The target is an ankyrin repeat domain-containing protein from Actinomycetes, and the sequence used here may be just one domain of it. The site is a mostly helical surface bordered by loops, and the binder is an antibody Fv with a heavy variable domain (VH) and a light one (VL).

Target sequence: MTPAHRAVENKDLPRLRRLLDDGVDVEEVDGGLTLLQHAIDVELDEHIQTGEPLHVDVTAYLLARGADPLASPGGGAPPAGAASPAGGGSSCGGGSPGGGGTASALHMARVGGHWLAVSLMESWAERGR

Starting design: VH: EVQLVQSGAEVKKPGSSVKVSCKASGYTFNKYAISWVRQAPGQGLEWMGVIDPKWDYLNYAQKFQGRVTITADESTSTAYMELSSLRSEDTAVYYCARTSEITLMNFAYWGQGTLVTVSS VL: NFMLTQPHSVSESPGKTVTISCTRSSGSIISAYVQWYQQRPGSAPTTVIYEVNKRPSGVPDRFSGSIDSSSNSASLTISGLKTEDEADYYCQSPDGSTFSAVFGGGTKLTVL

Folding the sequences together gives this model.
Amino acid sequence: MTPAHRAVENKDLPRLRRLLDDGVDVEEVDGGLTLLQHAIDVELDEHIQTGEPLHVDVTAYLLARGADPLASPGGGAPPAGAASPAGGGSSCGGGSPGGGGTASALHMARVGGHWLAVSLMESWAERGR
Amino acid sequence: EVQLVQSGAEVKKPGSSVKVSCKASGYTFNKYAISWVRQAPGQGLEWMGVIDPKWDYLNYAQKFQGRVTITADESTSTAYMELSSLRSEDTAVYYCARTSEITLMNFAYWGQGTLVTVSS
Amino acid sequence: NFMLTQPHSVSESPGKTVTISCTRSSGSIISAYVQWYQQRPGSAPTTVIYEVNKRPSGVPDRFSGSIDSSSNSASLTISGLKTEDEADYYCQSPDGSTFSAVFGGGTKLTVL
């Protein structure tokens, strides 16, 4: 796990900020996940596991640093899993338009039901159009 | 009121194709995804795939990849599911279901179902 | 890729309480939400529980949902059983690795 992905895993925003300021690519991929995809997984898993209210602060910070909620590491491949970074996705079905839009952080949030991140990322993506 | 009205029952021969329609009303069609779910006689529910016109998203269950085509026509507020190379085990009731606005896997509204019978 | 296992059938008398289990075969039950659908014969399914324990408008509060990480399962509990509750019940959860919906095998509830 890269330092930036570990900062996301631990919700360590000060460290994530330092790494991004030092030139780490905000679209960095580790274990088949972008930083933003990893944030969705961490935020949702914690909520479901603990019953604590959903938080979106890691997601919001990555969006503010220019992370693309529609970016897909497979370039149209079937999505990586919503599991931990070590559990990376499976890629099935290849790059057809029918299968191609499945790996983005927005899609992970919609599949997993992270409604707060969906609301934020959809608003962000619509404004960028 | 949200409604999903599906096309009528069909009888098909093995090796042919079927195309089931799902006409939506009572909401803004392109704001919500449509999933297709089938149920063989006496069997459980089986998810086939989803189309989300809001974000140009389309995904199929691996079992149906290569045989299923899901499309949507926004001008008529109608989704379609086409299943090719039909076999007797494809005999089932086919449902369309609308998701919630935010998430893809909460099936809030269902069509009435379309029986497709595949017989020799 | 996981399966959701439900008992094939359960039965109980009117006024009593029944619990229908939904056990996840691999990965953790807490990694995704669980929905429950009711299906009467000849009808389309309807949602009775979403997001583990939430009820849609119009679903009576005698329907409740829960999740138990130690048994890796979700449960639908119906108290004060009525004859109108006789139906098939399906649990469902998303598979984040394939971005698909997984249904349990279904449970026939008989109210005797």

All structures and outcomes here come from predicting complexes and assessing their interfaces, not from measurement. Numbering runs sequentially along each chain rather than following an antibody scheme. Binder residues carry a VH or VL label, and unlabelled residues belong to the target.

In the starting design, CDR-H3 makes backbone hydrogen bonds with Arg110 and rests against Val111, Gly113, Trp115 and Val118. CDR-H2 adds salt bridges to Arg110 and Glu122 and sets VH Trp55 against Leu70 and Leu106. CDR-L1 covers His47 to Gln49, while CDR-L3 meets His107, Met108 and Val111. Each variant is built on the running best and compared with it.

VH Tyr57Asn/VL Phe99Tyr ranks far lower than the starting design. The original rings both touch His107, with VH Tyr57 also reaching Thr102 and VL Phe99 reaching Met108 and Val111. The variant has no reliable pose, so its contacts are unknown. Removing one ring and making the other more polar may spoil the packing around His107, but the two effects cannot be separated.

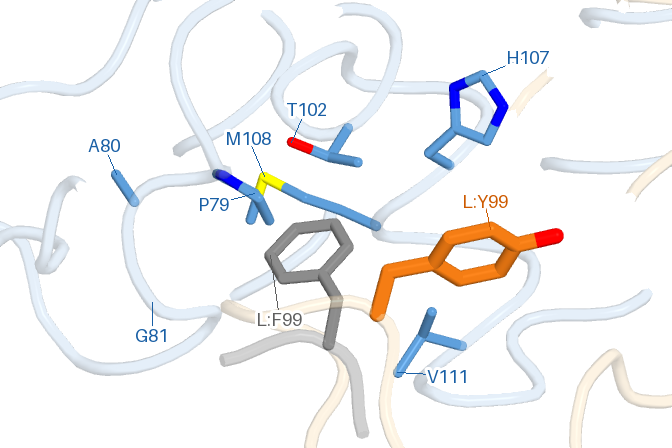
VL Phe99Tyr near His107, Met108 and Val111, overlaid on the earlier pose, with the old side chain gray, the new one orange and target residues blue. Dashes in these pictures mark polar contacts in a single prediction; the text goes by what most predictions agree on, which may be fewer bonds.

VH Lys54His/Ile102Val ranks lower. VH Lys54 forms the salt bridge to Glu122, and VH Ile102 lies against Trp115 and Val118 while its backbone bonds to Arg110. The new complex is too uncertain to read. Histidine is shorter than lysine and mostly uncharged, and valine offers less nonpolar surface than isoleucine, so either could account for the drop.

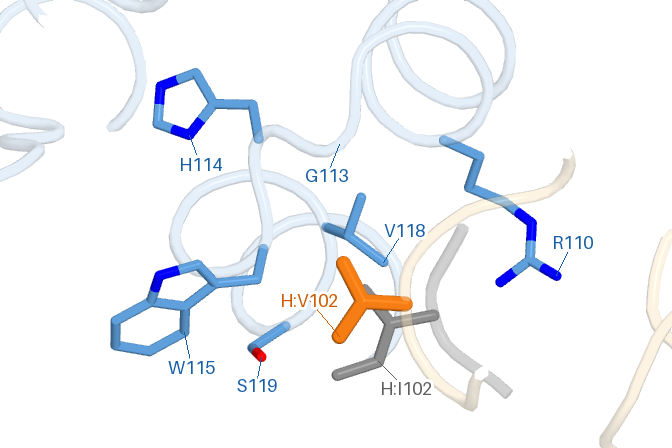
VH Ile102Val with Arg110, Trp115 and Val118.

VH Tyr57Arg/VL Ser97Thr is expected to hurt a great deal. VL Ser97 only grazes Ala80 and Ser90, whereas VH Tyr57 sits against Thr102 and His107. Trading that ring for a flexible, positively charged side chain near Arg110 seems the likelier problem, although the mutations come together and the variant cannot be placed with confidence.

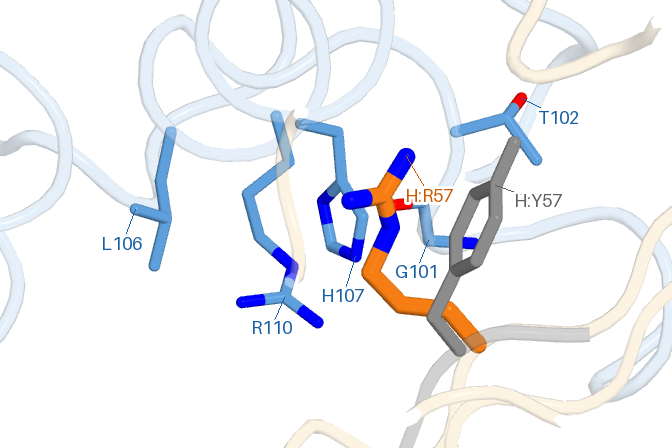
VH Tyr57Arg, overlaid on the earlier pose, beside Thr102, His107 and Arg110.

VH Leu104Asn ranks far lower, leaving the starting design as the running best. This CDR-H3 leucine leans on Arg110, and the two share a backbone-to-backbone hydrogen bond. No dependable pose emerges with asparagine. Since it could in principle make the same backbone bond, the result suggests that the side chain matters, perhaps by covering the nonpolar stem of the arginine.

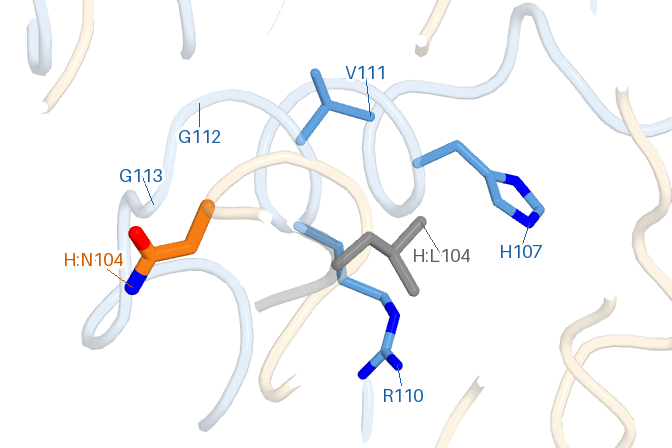
VH Leu104Asn, overlaid on the earlier pose, with His107, Arg110 and Val111.

VH Ile102Tyr/Leu104Tyr ranks higher and becomes the running best. VH Tyr102 keeps the contacts with Trp115 and Val118 and extends to Ser119, but loses the backbone bond to Arg110. VH Tyr104 retains both the packing and the backbone bond that leucine makes with Arg110.

The pose shifts, and VH Thr103 gains a hydrogen bond to the Arg110 backbone. Meanwhile, the salt bridges from VH Asp52 to Arg110 and from VH Lys54 to Glu122 disappear, as does the contact between VH Trp55 and Arg110. Broader aromatic packing plausibly outweighs these losses, though neither tyrosine can take the credit alone.

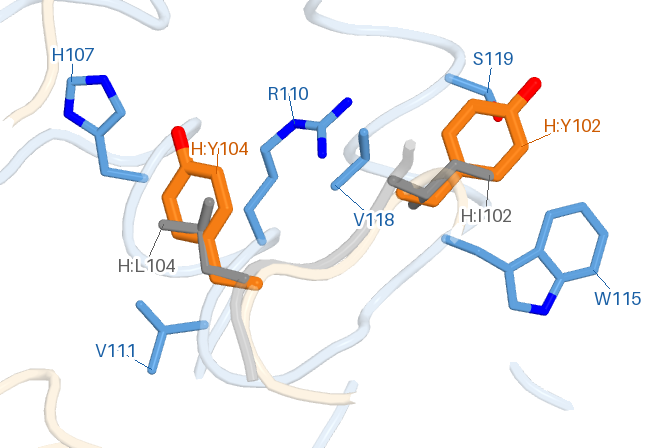
VH Ile102Tyr/Leu104Tyr with Arg110, Trp115, Val118 and Ser119.

On this new background, VH Tyr104Asn ranks far lower. The tyrosine lies along Arg110 and bonds to its backbone, while the asparagine variant yields no trustworthy pose. Asparagine has now fared badly as the sole replacement for both leucine and tyrosine, which points to a need for a large side chain with ample nonpolar surface.

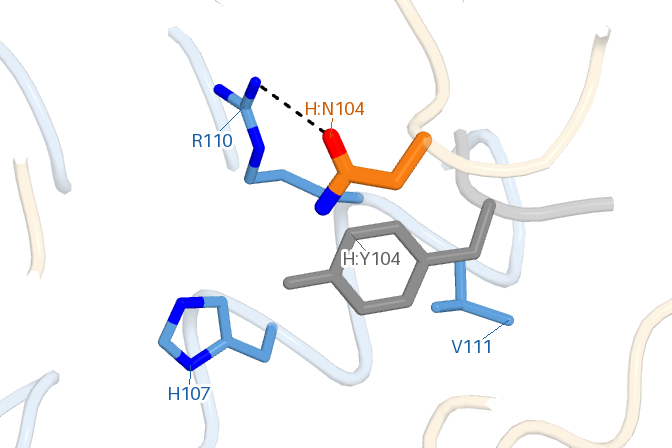
VH Tyr104Asn beside His107, Arg110 and Val111.

VH Tyr57Ala/Tyr102Glu is expected to hurt. Alanine still touches His107, but glutamate holds only Trp115, giving up Val118 and Ser119. The binder shifts, restoring the salt bridge from VH Asp52 to Arg110 and bringing VH Tyr104 and VL Pro94 against Val111. These gains apparently cannot offset removing both rings and placing a charge beside a hydrophobic patch.

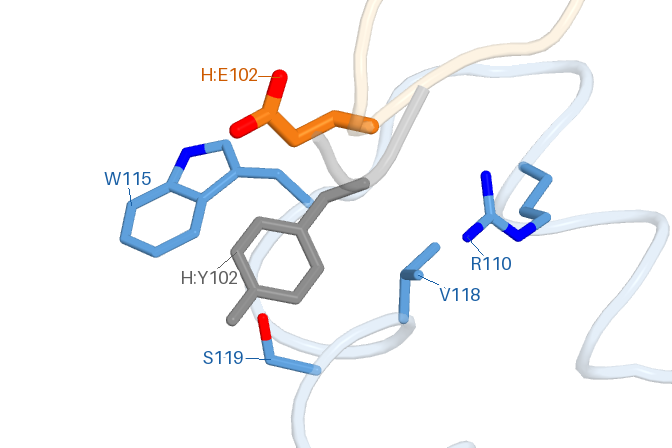
VH Tyr102Glu with Trp115, Val118 and Ser119.

VL Thr98Ile ranks about level with the running best and is not kept. The CDR-L3 threonine only brushes Ala80, and in the shifted pose isoleucine has no consistent partner. A position so loosely involved probably has little reason to prefer a hydroxyl or a hydrocarbon.

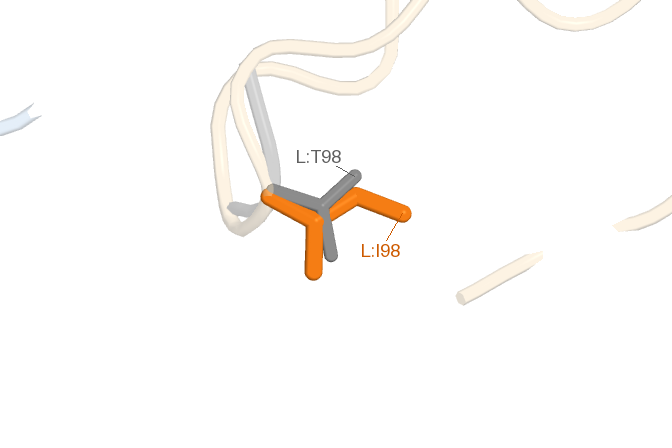
VL Thr98Ile, with the old binder overlaid on the new pose and no target residue close enough to draw.

With VH Met105Glu, the design ranks lower. The CDR-H3 methionine rests on Val111, whereas glutamate meets Gly113 as the pose moves. VH Tyr104 picks up a contact with Val111, but the design still falls behind. A likely reason is that a carboxylate is costly to strip of water and finds no charged partner here.

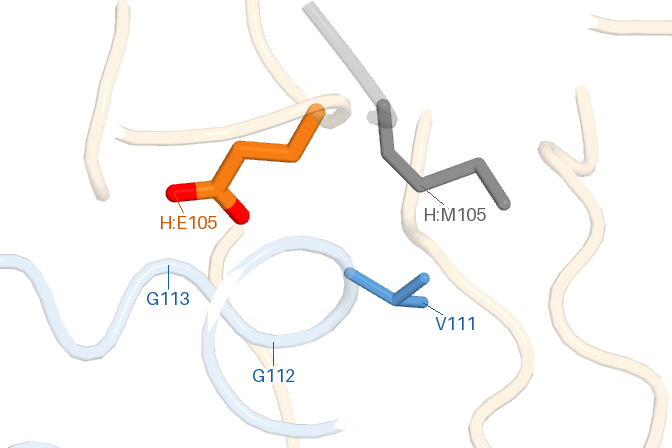
VH Met105Glu near Val111, Gly112 and Gly113.

VH Trp55Tyr/VL Ser31Arg ranks lower. Tyrosine preserves the contacts with Leu70 and Leu106 and the hydrogen bond to Glu122, and adds His107, but it no longer reaches Ala125 or Glu126. Where VL Ser31 skims Asp45 and Ile48, arginine forms salt bridges with Asp41 and Asp45. The shifted pose also brings VH Tyr104 and VL Pro94 onto Val111. Exposed salt bridges often yield little net benefit, so the lost reach of tryptophan may dominate, although neither mutation is tested alone.

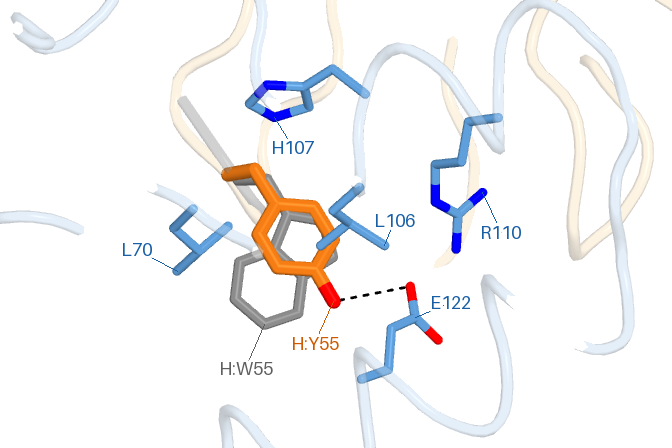
VH Trp55Tyr among Leu70, Leu106, His107 and Glu122, with the old binder overlaid on the new pose.

VH Leu58Ile/Tyr102Pro is expected to hurt. Neither side chain at VH position 58 engages the target steadily, while proline gives up the tyrosine's hold on Trp115, Val118 and Ser119. As the binder moves, VH Thr103 loses its hydrogen bond to the Arg110 backbone. New packing appears from VH Trp55 and VH Thr103 to Arg110, and from VL Pro94 to Val111. Proline is the more plausible cause, since it removes contacts and constrains the CDR-H3 backbone.

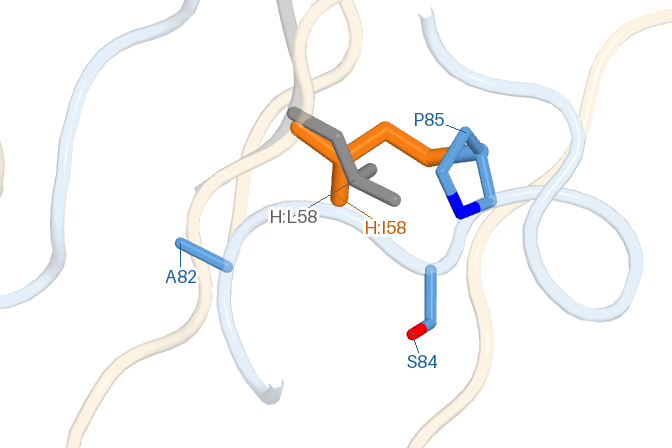
VH Leu58Ile near Ala82, Ser84 and Pro85, with the old binder overlaid on the new pose.

VL Ile30Leu ranks higher and joins the two CDR-H3 tyrosines in the running best. Both side chains touch Gln49 from CDR-L1, so the local contacts do not explain the gain. Moving the branch point one carbon outward may let the binder settle differently: in the new pose, VH Tyr104 reaches Val111 and VL Phe99 reaches Pro97.

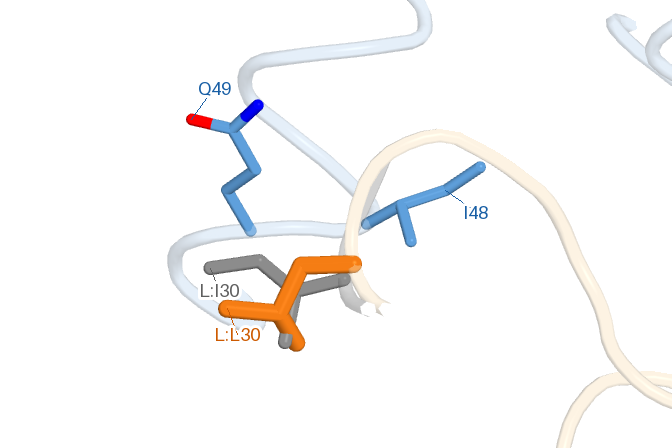
VL Ile30Leu beside Ile48 and Gln49.

VL Val52Asn/Pro94Val is expected to help, and both mutations are carried forward. In CDR-L2, asparagine lightly touches Ile48, where valine has no lasting contact. In CDR-L3, the new valine grazes Val111 much as proline does. The pose adjusts, giving VH Trp55 a backbone hydrogen bond to His107 and taking VL Phe99 off Pro97. With such faint direct contacts, the benefit may come through loop shape or binder orientation, and it cannot be assigned to either mutation.

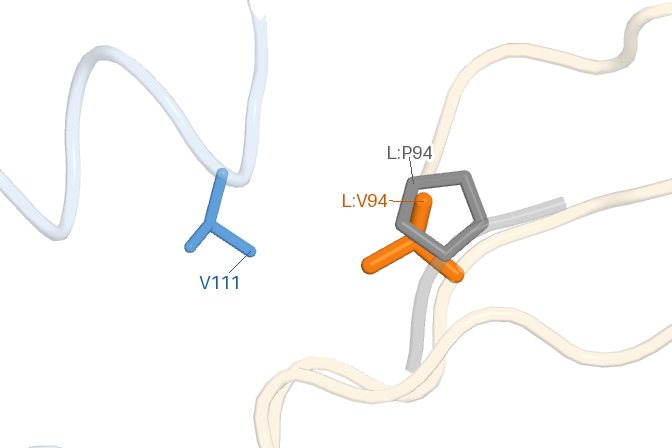
VL Pro94Val next to Val111, with the old binder overlaid on the new pose.

VL Phe99Leu leaves the ranking essentially unchanged, so phenylalanine stays. The ring spans Ala103, Met108 and Val111, while leucine keeps only Val111. In the shifted pose VH Tyr104 gains His107, which may compensate. A smaller hydrophobic side chain appears sufficient at this position.

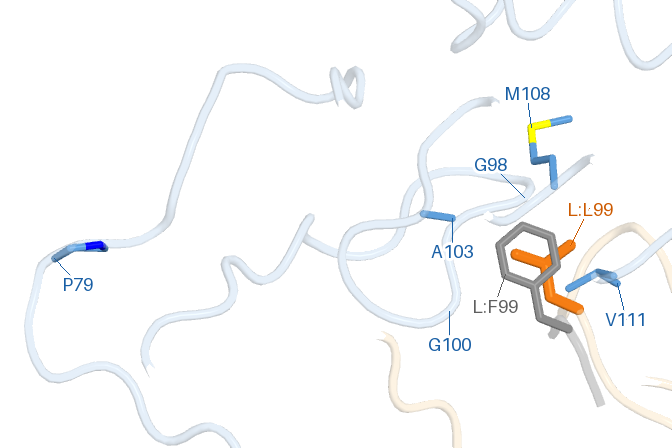
VL Phe99Leu with Ala103, Met108 and Val111.

VH Tyr57Phe/Asn59Tyr ranks about the same and is not adopted. Although the pose moves, phenylalanine covers His107 and Val111 just as tyrosine does, suggesting that the ring matters more than its hydroxyl. VH position 59 exchanges glancing contacts with Pro79, Ala80 and Gly81 for packing against Gly95. That glycine-rich stretch is probably flexible and may offer little to grip.

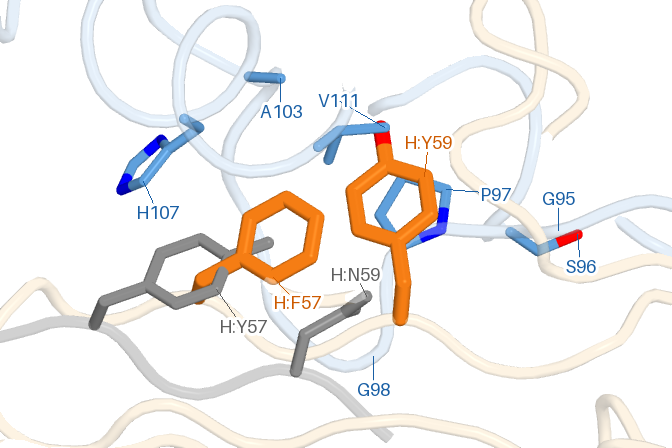
VH Tyr57Phe/Asn59Tyr with Gly95, His107 and Val111.

VH Tyr102Arg/VL Ser97Gly ranks far lower. Arginine stays against Trp115 but loses Val118, and glycine drops the serine's faint contact with Ser96. The binder shifts, and VH Thr103 gains a hydrogen bond to the Val111 backbone. A charge may suit this hydrophobic patch poorly, as the glutamate variant also suggests, though extra flexibility in CDR-L3 could contribute.

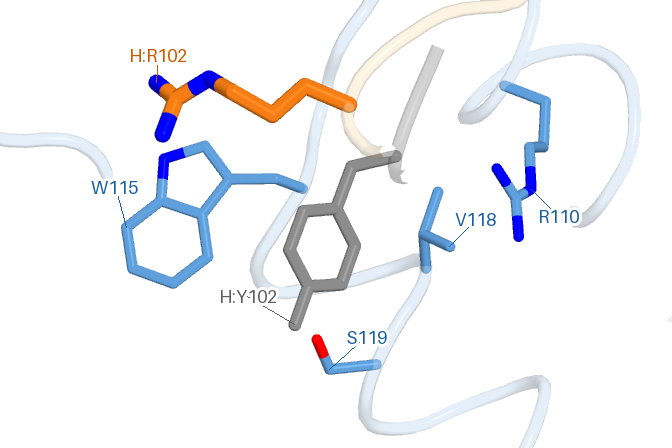
VH Tyr102Arg with Arg110, Trp115, Val118 and Ser119.

The best design overall combines VH Ile102Tyr/Leu104Tyr with VL Ile30Leu/Val52Asn/Pro94Val. It ranks far higher than the start, and its interface is predicted with confidence.

Final design: VH: EVQLVQSGAEVKKPGSSVKVSCKASGYTFNKYAISWVRQAPGQGLEWMGVIDPKWDYLNYAQKFQGRVTITADESTSTAYMELSSLRSEDTAVYYCARTSEYTYMNFAYWGQGTLVTVSS VL: NFMLTQPHSVSESPGKTVTISCTRSSGSILSAYVQWYQQRPGSAPTTVIYENNKRPSGVPDRFSGSIDSSSNSASLTISGLKTEDEADYYCQSVDGSTFSAVFGGGTKLTVL

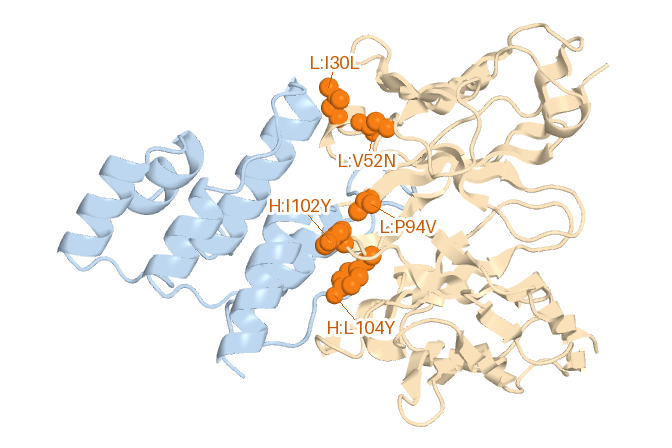
The whole final complex, with the target pale blue, the binder pale orange and side chains that differ from the start as orange spheres.

Against this target, the predictions favor a CDR-H3 that hydrogen-bonds to Arg110, largely through backbone atoms, and covers the surrounding surface with large, uncharged side chains. That means tyrosine at VH position 102 over Trp115 and Val118, tyrosine at VH position 104 over Arg110 and Val111, and methionine at VH position 105 on Val111. In CDR-H2, evidence from paired mutations favors VH Trp55, which spans Leu70, Leu106, Glu122, Ala125 and Glu126, and an aromatic ring at VH position 57 against His107. The best model also has a salt bridge from VH Lys54 to Glu126 and a backbone bond from framework residue VH Tyr60 to Gly81.

On the light chain, the predictions prefer leucine to isoleucine at VL position 30, beside Ile48 and Gln49, and accept phenylalanine or leucine at VL position 99. VL Asn52 and VL Val94 are favored as a pair. VL Tyr33 packs around His47 and hydrogen-bonds to it, but is never varied.

The clearest things to avoid are asparagine at VH position 104 and glutamate at VH position 105, each expected to hurt on its own. Variants that remove the ring at VH position 57, or put a charged or small residue at VH position 102, also rank lower, always alongside another mutation. Extra salt bridges are not predicted to make up for lost aromatic and hydrophobic packing on these helices.